# Shaping a nanobody against a rubredoxin-like domain

The target is a rubrerythrin rubredoxin-like domain-containing protein, and the sequence shown may be just one domain of it.

Target sequence: MKQFFKSESGEIHFGDLAEPGFLAAKIENIDSILENLGAKKLWRCTVCNDLHIGEKPPKICPTCFAEEAYVEINKKEFLEMVK

Starting nanobody (VHH): QVQLVESGGGPVEAGGSLRLSCAASGRTSDLWSSAWFRQAPGKEREFLSVLNWRGGITSIADSVKGRFTMSRDPAKITVYLQMNGLKPEDTAVYYCAATSRRYLYNFRETESYDDWGQGTQVTVSS

Predicted structure:
Amino acid sequence: MKQFFKSESGEIHFGDLAEPGFLAAKIENIDSILENLGAKKLWRCTVCNDLHIGEKPPKICPTCFAEEAYVEINKKEFLEMVK
Amino acid sequence: QVQLVESGGGPVEAGGSLRLSCAASGRTSDLWSSAWFRQAPGKEREFLSVLNWRGGITSIADSVKGRFTMSRDPAKITVYLQMNGLKPEDTAVYYCAATSRRYLYNFRETESYDDWGQGTQVTVSS
């Protein structure tokens, strides 16, 4: 089951559970986060569909190691990927 | 816990090639990434490459890009390091490492890996 996790750098990722050493971030209202992004943007890895919320995407996908593989996506696409 | 066993090291002449193997066993269902490091005498372990088991994508250190490639055999749960154009400065103990972490931001750091092999010696003569 996919959940939201807080990365070591404080960015937010959506993915499957069970990584030792990652802090599970309880994110009770994704809609509130999406309404209050500020400078943050929504990103998707084009190779493995890793989702990321942050001002910039990771240069190397931490899930699959694809380099410069993220594209910015809109809220609609993000919510469809989260379901 | 995953057990890792490296093989394929040995003496080789400069300009030569070797292929290292690292066979994984034990709790391999938790194996998400495998990596190669090396340690030359008197130096710290140096990152060489990492592989994601789900997609087979690798990231290779700039210092060896073009000479070294990493690959895998999923049926044998084994990763390989193909080393071409070997130089005396490639002389080191080569280590295989593995982690069950699904998000690996610091994949170049030894602290990111939970399991390590014993190492295999590569000696490149001039």

The site combines the target's strand residues E11, H13, D50 and H52 with loop residues L17, E19, P20, F22, V47, C48, P58, I60 and P62 through E67.

All structures and outcomes here are computed rather than measured. Numbering is sequential along each chain, without an antibody scheme. Each mutant is made from and compared with the best design so far, initially the starting nanobody, which has no reliable pose on the target.

## 1. I57K

Problem: Estimate whether I57K in the binder's CDR2 improves, impairs or maintains binding.

Solution: It likely impairs binding. A branched hydrocarbon becomes a flexible, positive side chain, but neither version docks reliably, so contacts cannot explain the loss. I57 stays.

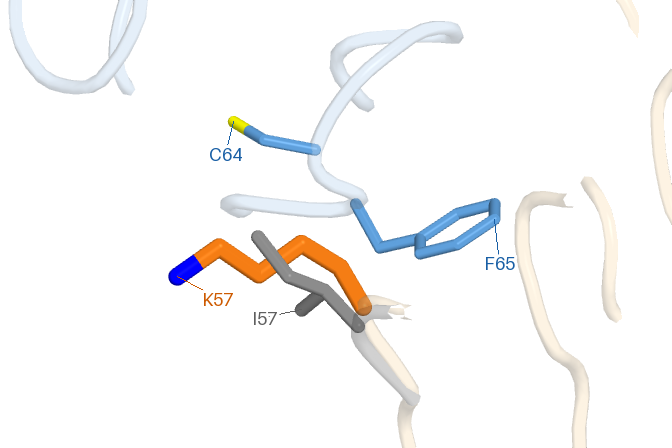
I57K near target C64 and F65, with the old binder laid onto the new pose, the old side chain gray, the new one orange and target residues blue. Each close-up shows one of several predicted models, with close polar atoms joined by dashes; the discussion ignores those that don't recur across predictions.

## 2. G55V+E111D

Problem: Does G55V+E111D improve complementarity with the target?

Solution: No, predicted binding is about unchanged. CDR2 gains a small hydrophobic side chain and an acidic one in CDR3 shortens. The pose remains uncertain, and neither mutation is kept.

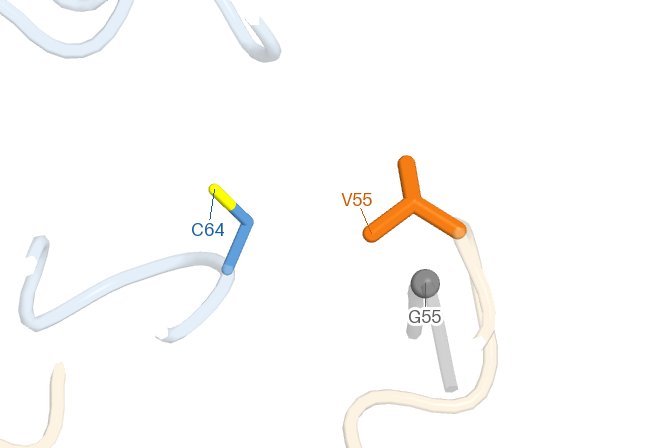
G55V beside target C64.

## 3. N106W

Problem: Is N106W in CDR3 likely to harm binding?

Solution: Yes, it is likely harmful. Replacing a small amide with a bulky indole produces no dependable pose from which to read a cause. N106 stays.

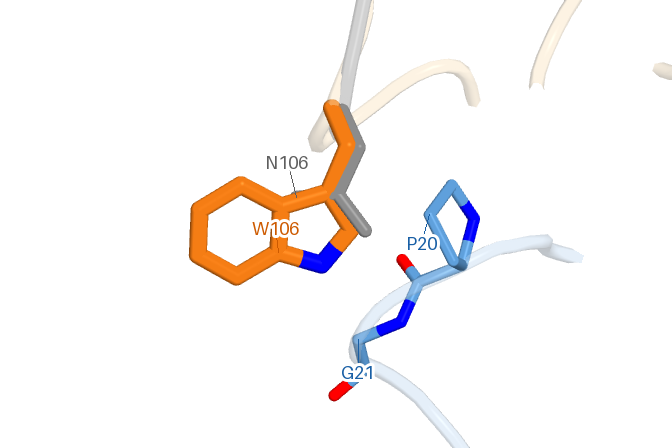
N106W near target P20 and G21, with the old binder overlaid on the new pose.

## 4. L104F+Y105F

Problem: Were the binder to carry L104F+Y105F, how would it fare against the best design so far?

Solution: Likely worse. One CDR3 residue becomes aromatic while its neighbour loses a hydroxyl. With docking unresolved, this pair alone cannot show which matters, and both are dropped.

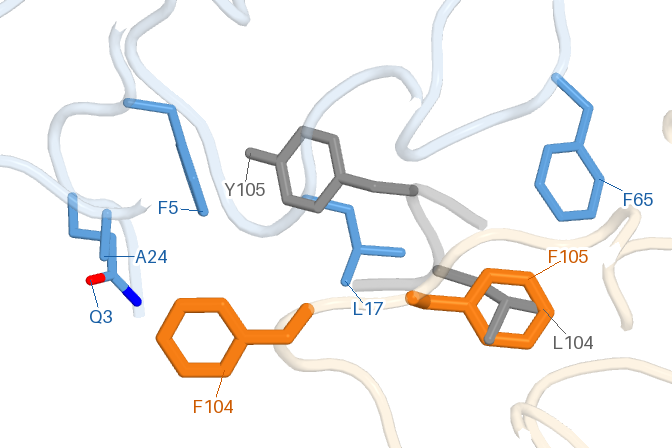
L104F+Y105F with target Q3, F5, L17, A24 and F65, the old binder superposed on the new pose.

## 5. R108S

Problem: If R108S were made, would binding suffer?

Solution: No, it is predicted to hold steady. This positive charge in CDR3 seems dispensable at this stage, although the pose is still uncertain. The mutation is not adopted.

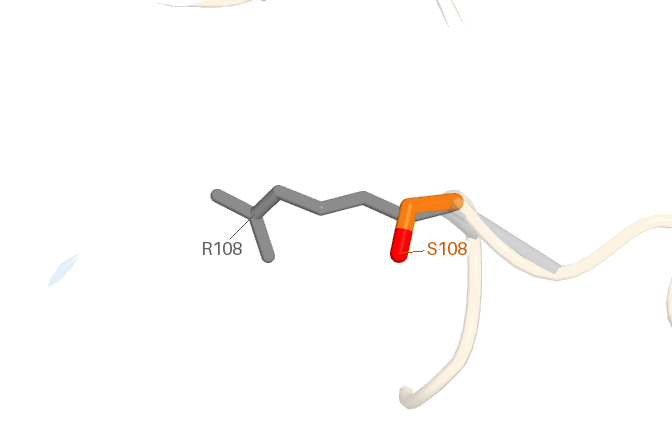
R108S, with the old binder laid onto the new pose and no target residue close enough to draw.

## 6. Y103L

Problem: Estimate whether Y103L in CDR3 improves, impairs or maintains binding.

Solution: It likely impairs binding. Leucine is hydrophobic but lacks tyrosine's ring and hydroxyl. No trustworthy contacts show which feature is missed, and Y103 stays.

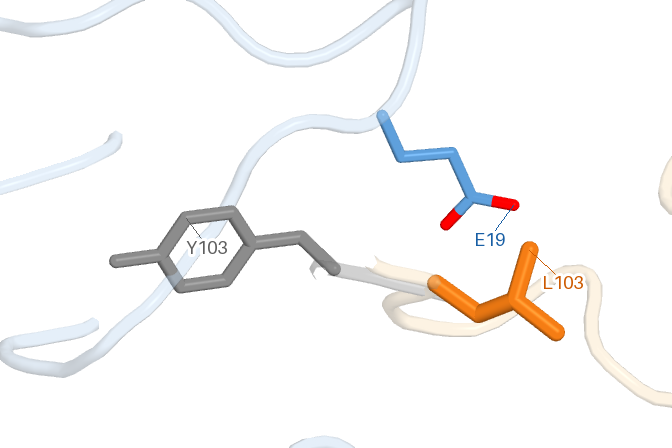
Y103L near target E19, with the old binder overlaid on the new pose.

## 7. S112Y

Problem: Does S112Y in CDR3 improve the fit to the target?

Solution: No, predicted binding worsens. A small polar residue becomes a large aromatic one, but the binder's placement is too uncertain to explain the cost. S112 stays.

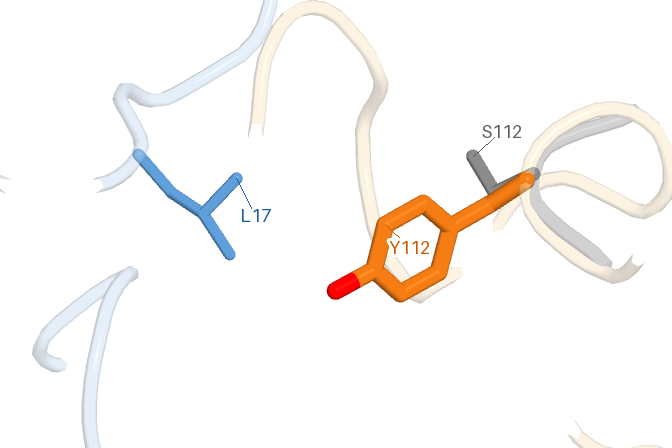
S112Y near target L17, with the old binder superposed on the new pose.

## 8. Y103D

Problem: Is Y103D likely to be harmful to binding?

Solution: Yes, likely harmful, and again there is no reliable pose. Since both acidic aspartate and hydrophobic leucine do worse, this position may prefer an aromatic ring. Tyrosine is retained.

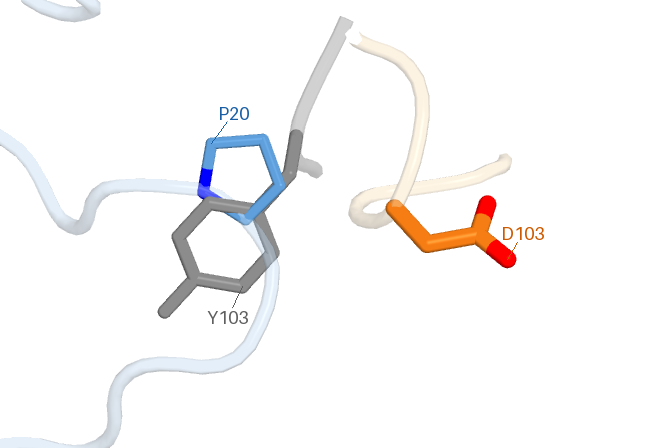
Y103D near target P20, with the old binder laid onto the new pose.

## 9. L104F

Problem: How would a binder carrying L104F alone compare with the best design so far?

Solution: Likely worse. Docking remains unresolved, but the result suggests that phenylalanine here contributes to the decline of mutant 4. L104 stays.

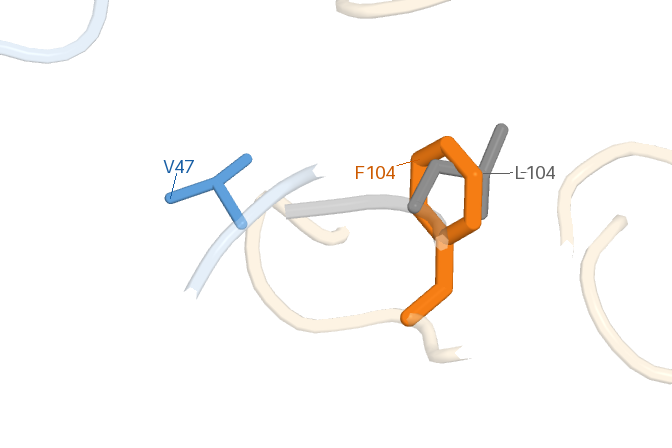
L104F near target V47, with the old binder overlaid on the new pose.

## 10. L51W+R108K

Problem: If L51W+R108K were made, would binding suffer?

Solution: Yes, it is predicted to suffer. CDR2 gains bulk while CDR3 trades one positive residue for another. Without a credible pose or separate tests, neither can be blamed, and both are discarded.

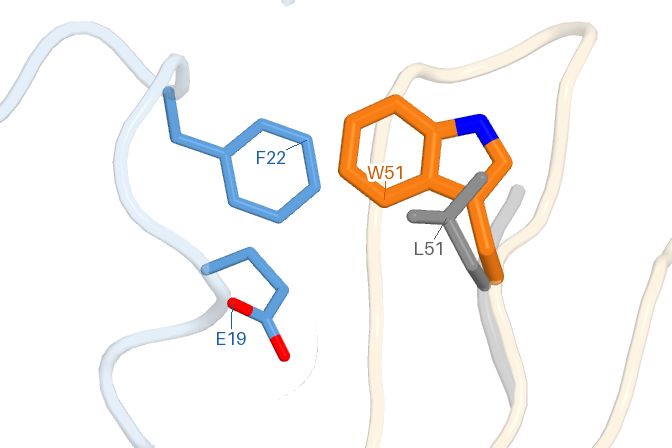
L51W near target E19 and F22, with the old binder superposed on the new pose.

## 11. S33R+V50L

Problem: Estimate whether S33R+V50L improves, impairs or maintains binding.

Solution: It likely impairs binding. CDR1 gains a long, positive side chain and a hydrophobic residue in CDR2 grows. No dependable contacts explain the result, and neither mutation is kept.

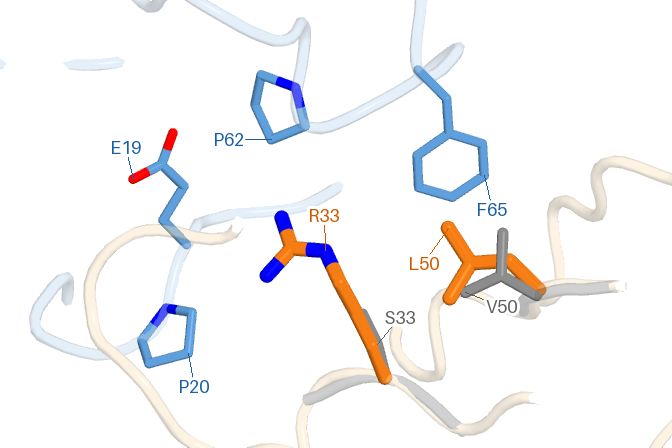
S33R+V50L with target E19, P20, P62 and F65, the old binder laid onto the new pose.

## 12. Y105W

Problem: Does Y105W in CDR3 improve complementarity at the interface?

Solution: Yes, predicted binding improves. The previously unplaced binder now has a defined pose, with W105 against target F22, H52, P58 and P62. The broader indole plausibly covers these aromatic and proline rings better than tyrosine can. Y105W is carried forward.

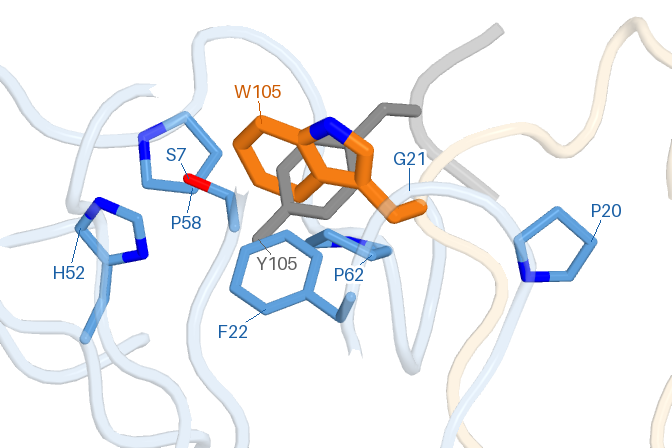
Y105W among target S7, P20, G21, F22, H52, P58 and P62.

## 13. S59Y

Problem: Is S59Y in CDR2 likely to harm binding?

Solution: No, it is likely beneficial. Serine only grazes target I60 and F65, whereas tyrosine rests against target I60 and E67, probably bridging a gap that serine cannot.

Elsewhere, binder N52 gains a hydrogen bond to the target's T63 backbone, binder I57 meets target C64, and the binder's framework K65 forms a salt bridge with target E67. The benefit may therefore extend across this face of the nanobody. S59Y is kept.

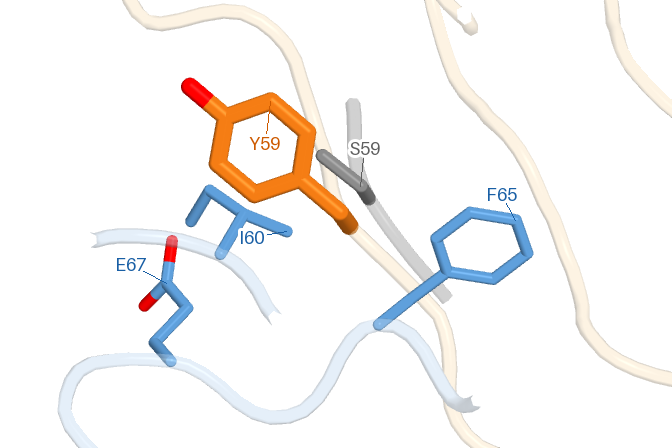
S59Y beside target I60, F65 and E67.

## 14. S33A+G55Y

Problem: Were the binder to carry S33A+G55Y, how would it fare against the best design so far?

Solution: Likely better. In CDR1, residue 33 lies against target F65 as either serine or alanine. In CDR2, G55 has no consistent contact, while Y55 covers target V47, C48 and C64, a largely nonpolar patch suited to a ring.

Binder W32 also gains packing against target T63, while binder R102 loses its salt bridge with target D16. Tyrosine makes the more visible change, but neither mutation is tested alone. Both are carried forward.

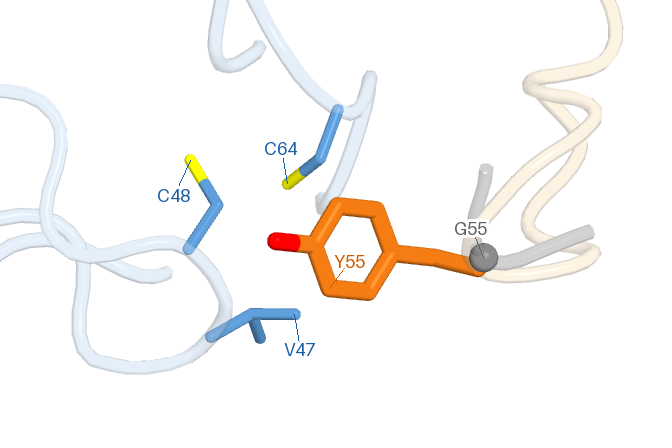
G55Y beside target V47, C48 and C64.

## 15. R102K+F107L

Problem: If R102K+F107L were made in CDR3, would binding suffer?

Solution: Yes, it is predicted to suffer greatly. Beforehand, R102 only brushes target P62 and T63, while F107 sits against target I60 and F65. Afterwards, the binder cannot be placed reliably. Losing the ring is a plausible cause, though the pair does not isolate it. Both mutations are dropped.

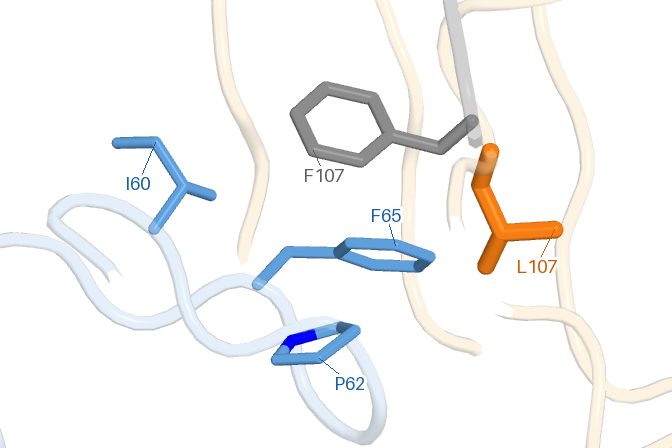
F107L with target I60, P62 and F65, the mutant laid onto the earlier design's pose.

## 16. F107K

Problem: Estimate whether F107K improves, impairs or maintains binding.

Solution: It likely impairs binding severely. Lysine touches the same target residues as phenylalanine, I60 and F65, so the partners alone do not explain the loss. A flexible, charged chain probably suits this hydrophobic surface much less well than a flat ring. F107 stays.

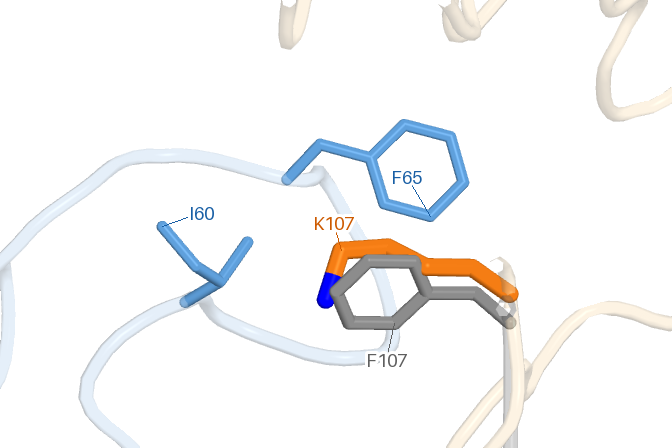
F107K beside target I60 and F65.

## 17. Y59D

Problem: Does Y59D in CDR2 improve the fit to the target?

Solution: No, predicted binding worsens sharply. Y59 leans on target I60, whereas the mutant has no dependable pose. Like serine, aspartate may be too short, and its charge may also repel target E67. Y59 stays.

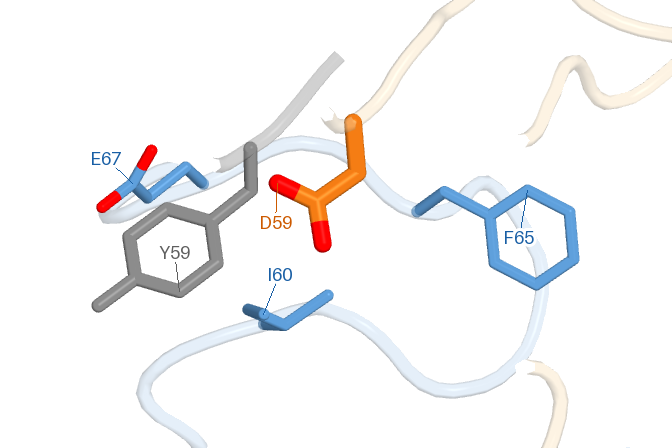
Y59D with target I60, F65 and E67.

## 18. L104V+N106D

Problem: Is L104V+N106D in CDR3 likely to harm binding?

Solution: Yes, it is likely very harmful. L104 contacts target F65 and shares a backbone-to-backbone hydrogen bond with target P62. V104 loses both and merely skims target L17 and A18. Residue 106 goes from grazing target P20 to packing against it.

The changed partners suggest a shifted loop or binder, which either mutation could cause. Neither is kept.

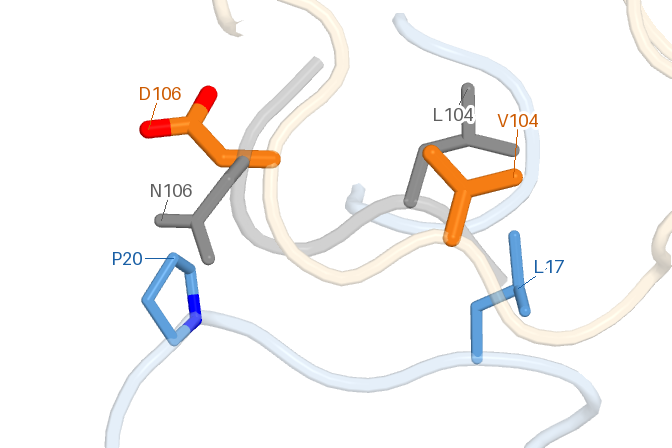
L104V+N106D near target L17 and P20, with the old binder overlaid on the new pose.

## What does this target want from a binder?

The best design overall is mutant 14, carrying S33A+G55Y+S59Y+Y105W. It is predicted to bind far better than the start, with moderate confidence in its modelled interface.

Final sequence: QVQLVESGGGPVEAGGSLRLSCAASGRTSDLWASAWFRQAPGKEREFLSVLNWRYGITYIADSVKGRFTMSRDPAKITVYLQMNGLKPEDTAVYYCAATSRRYLWNFRETESYDDWGQGTQVTVSS

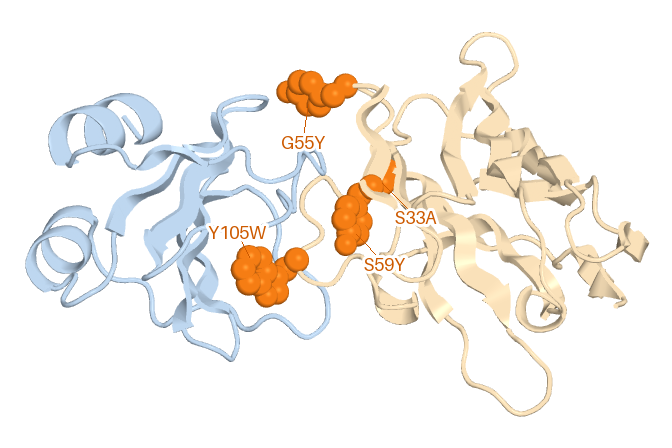
The final complex, with the target pale blue, the binder pale orange and side chains that differ from the start as orange spheres.

The predictions favor aromatic side chains on the target's nonpolar patches: binder W105 against F22, H52, P58 and P62, binder Y59 against I60, and binder F107 against I60 and F65. Binder Y55, supported only together with A33, covers target V47, C48 and C64, while binder Y103 meets target H13 and P62.

Target F65 is the hub, also surrounded by binder A33, V50, N52, I57 and L104, mostly small or aliphatic residues. Hydrogen bonds run from binder W32 and N52 to the target's T63 backbone and from the L104 backbone to that of target P62. Binder K65 supplies a positive partner for target E67.

The predictions disfavor lysine at binder position 107 and aspartate at 59. With less structural support, they also disfavor lysine at 57, leucine or aspartate at 103, and replacing L104. Aromatic bulk seems useful only where it finds a matching surface, since N106W, S112Y and L104F each lower predicted binding in the starting nanobody.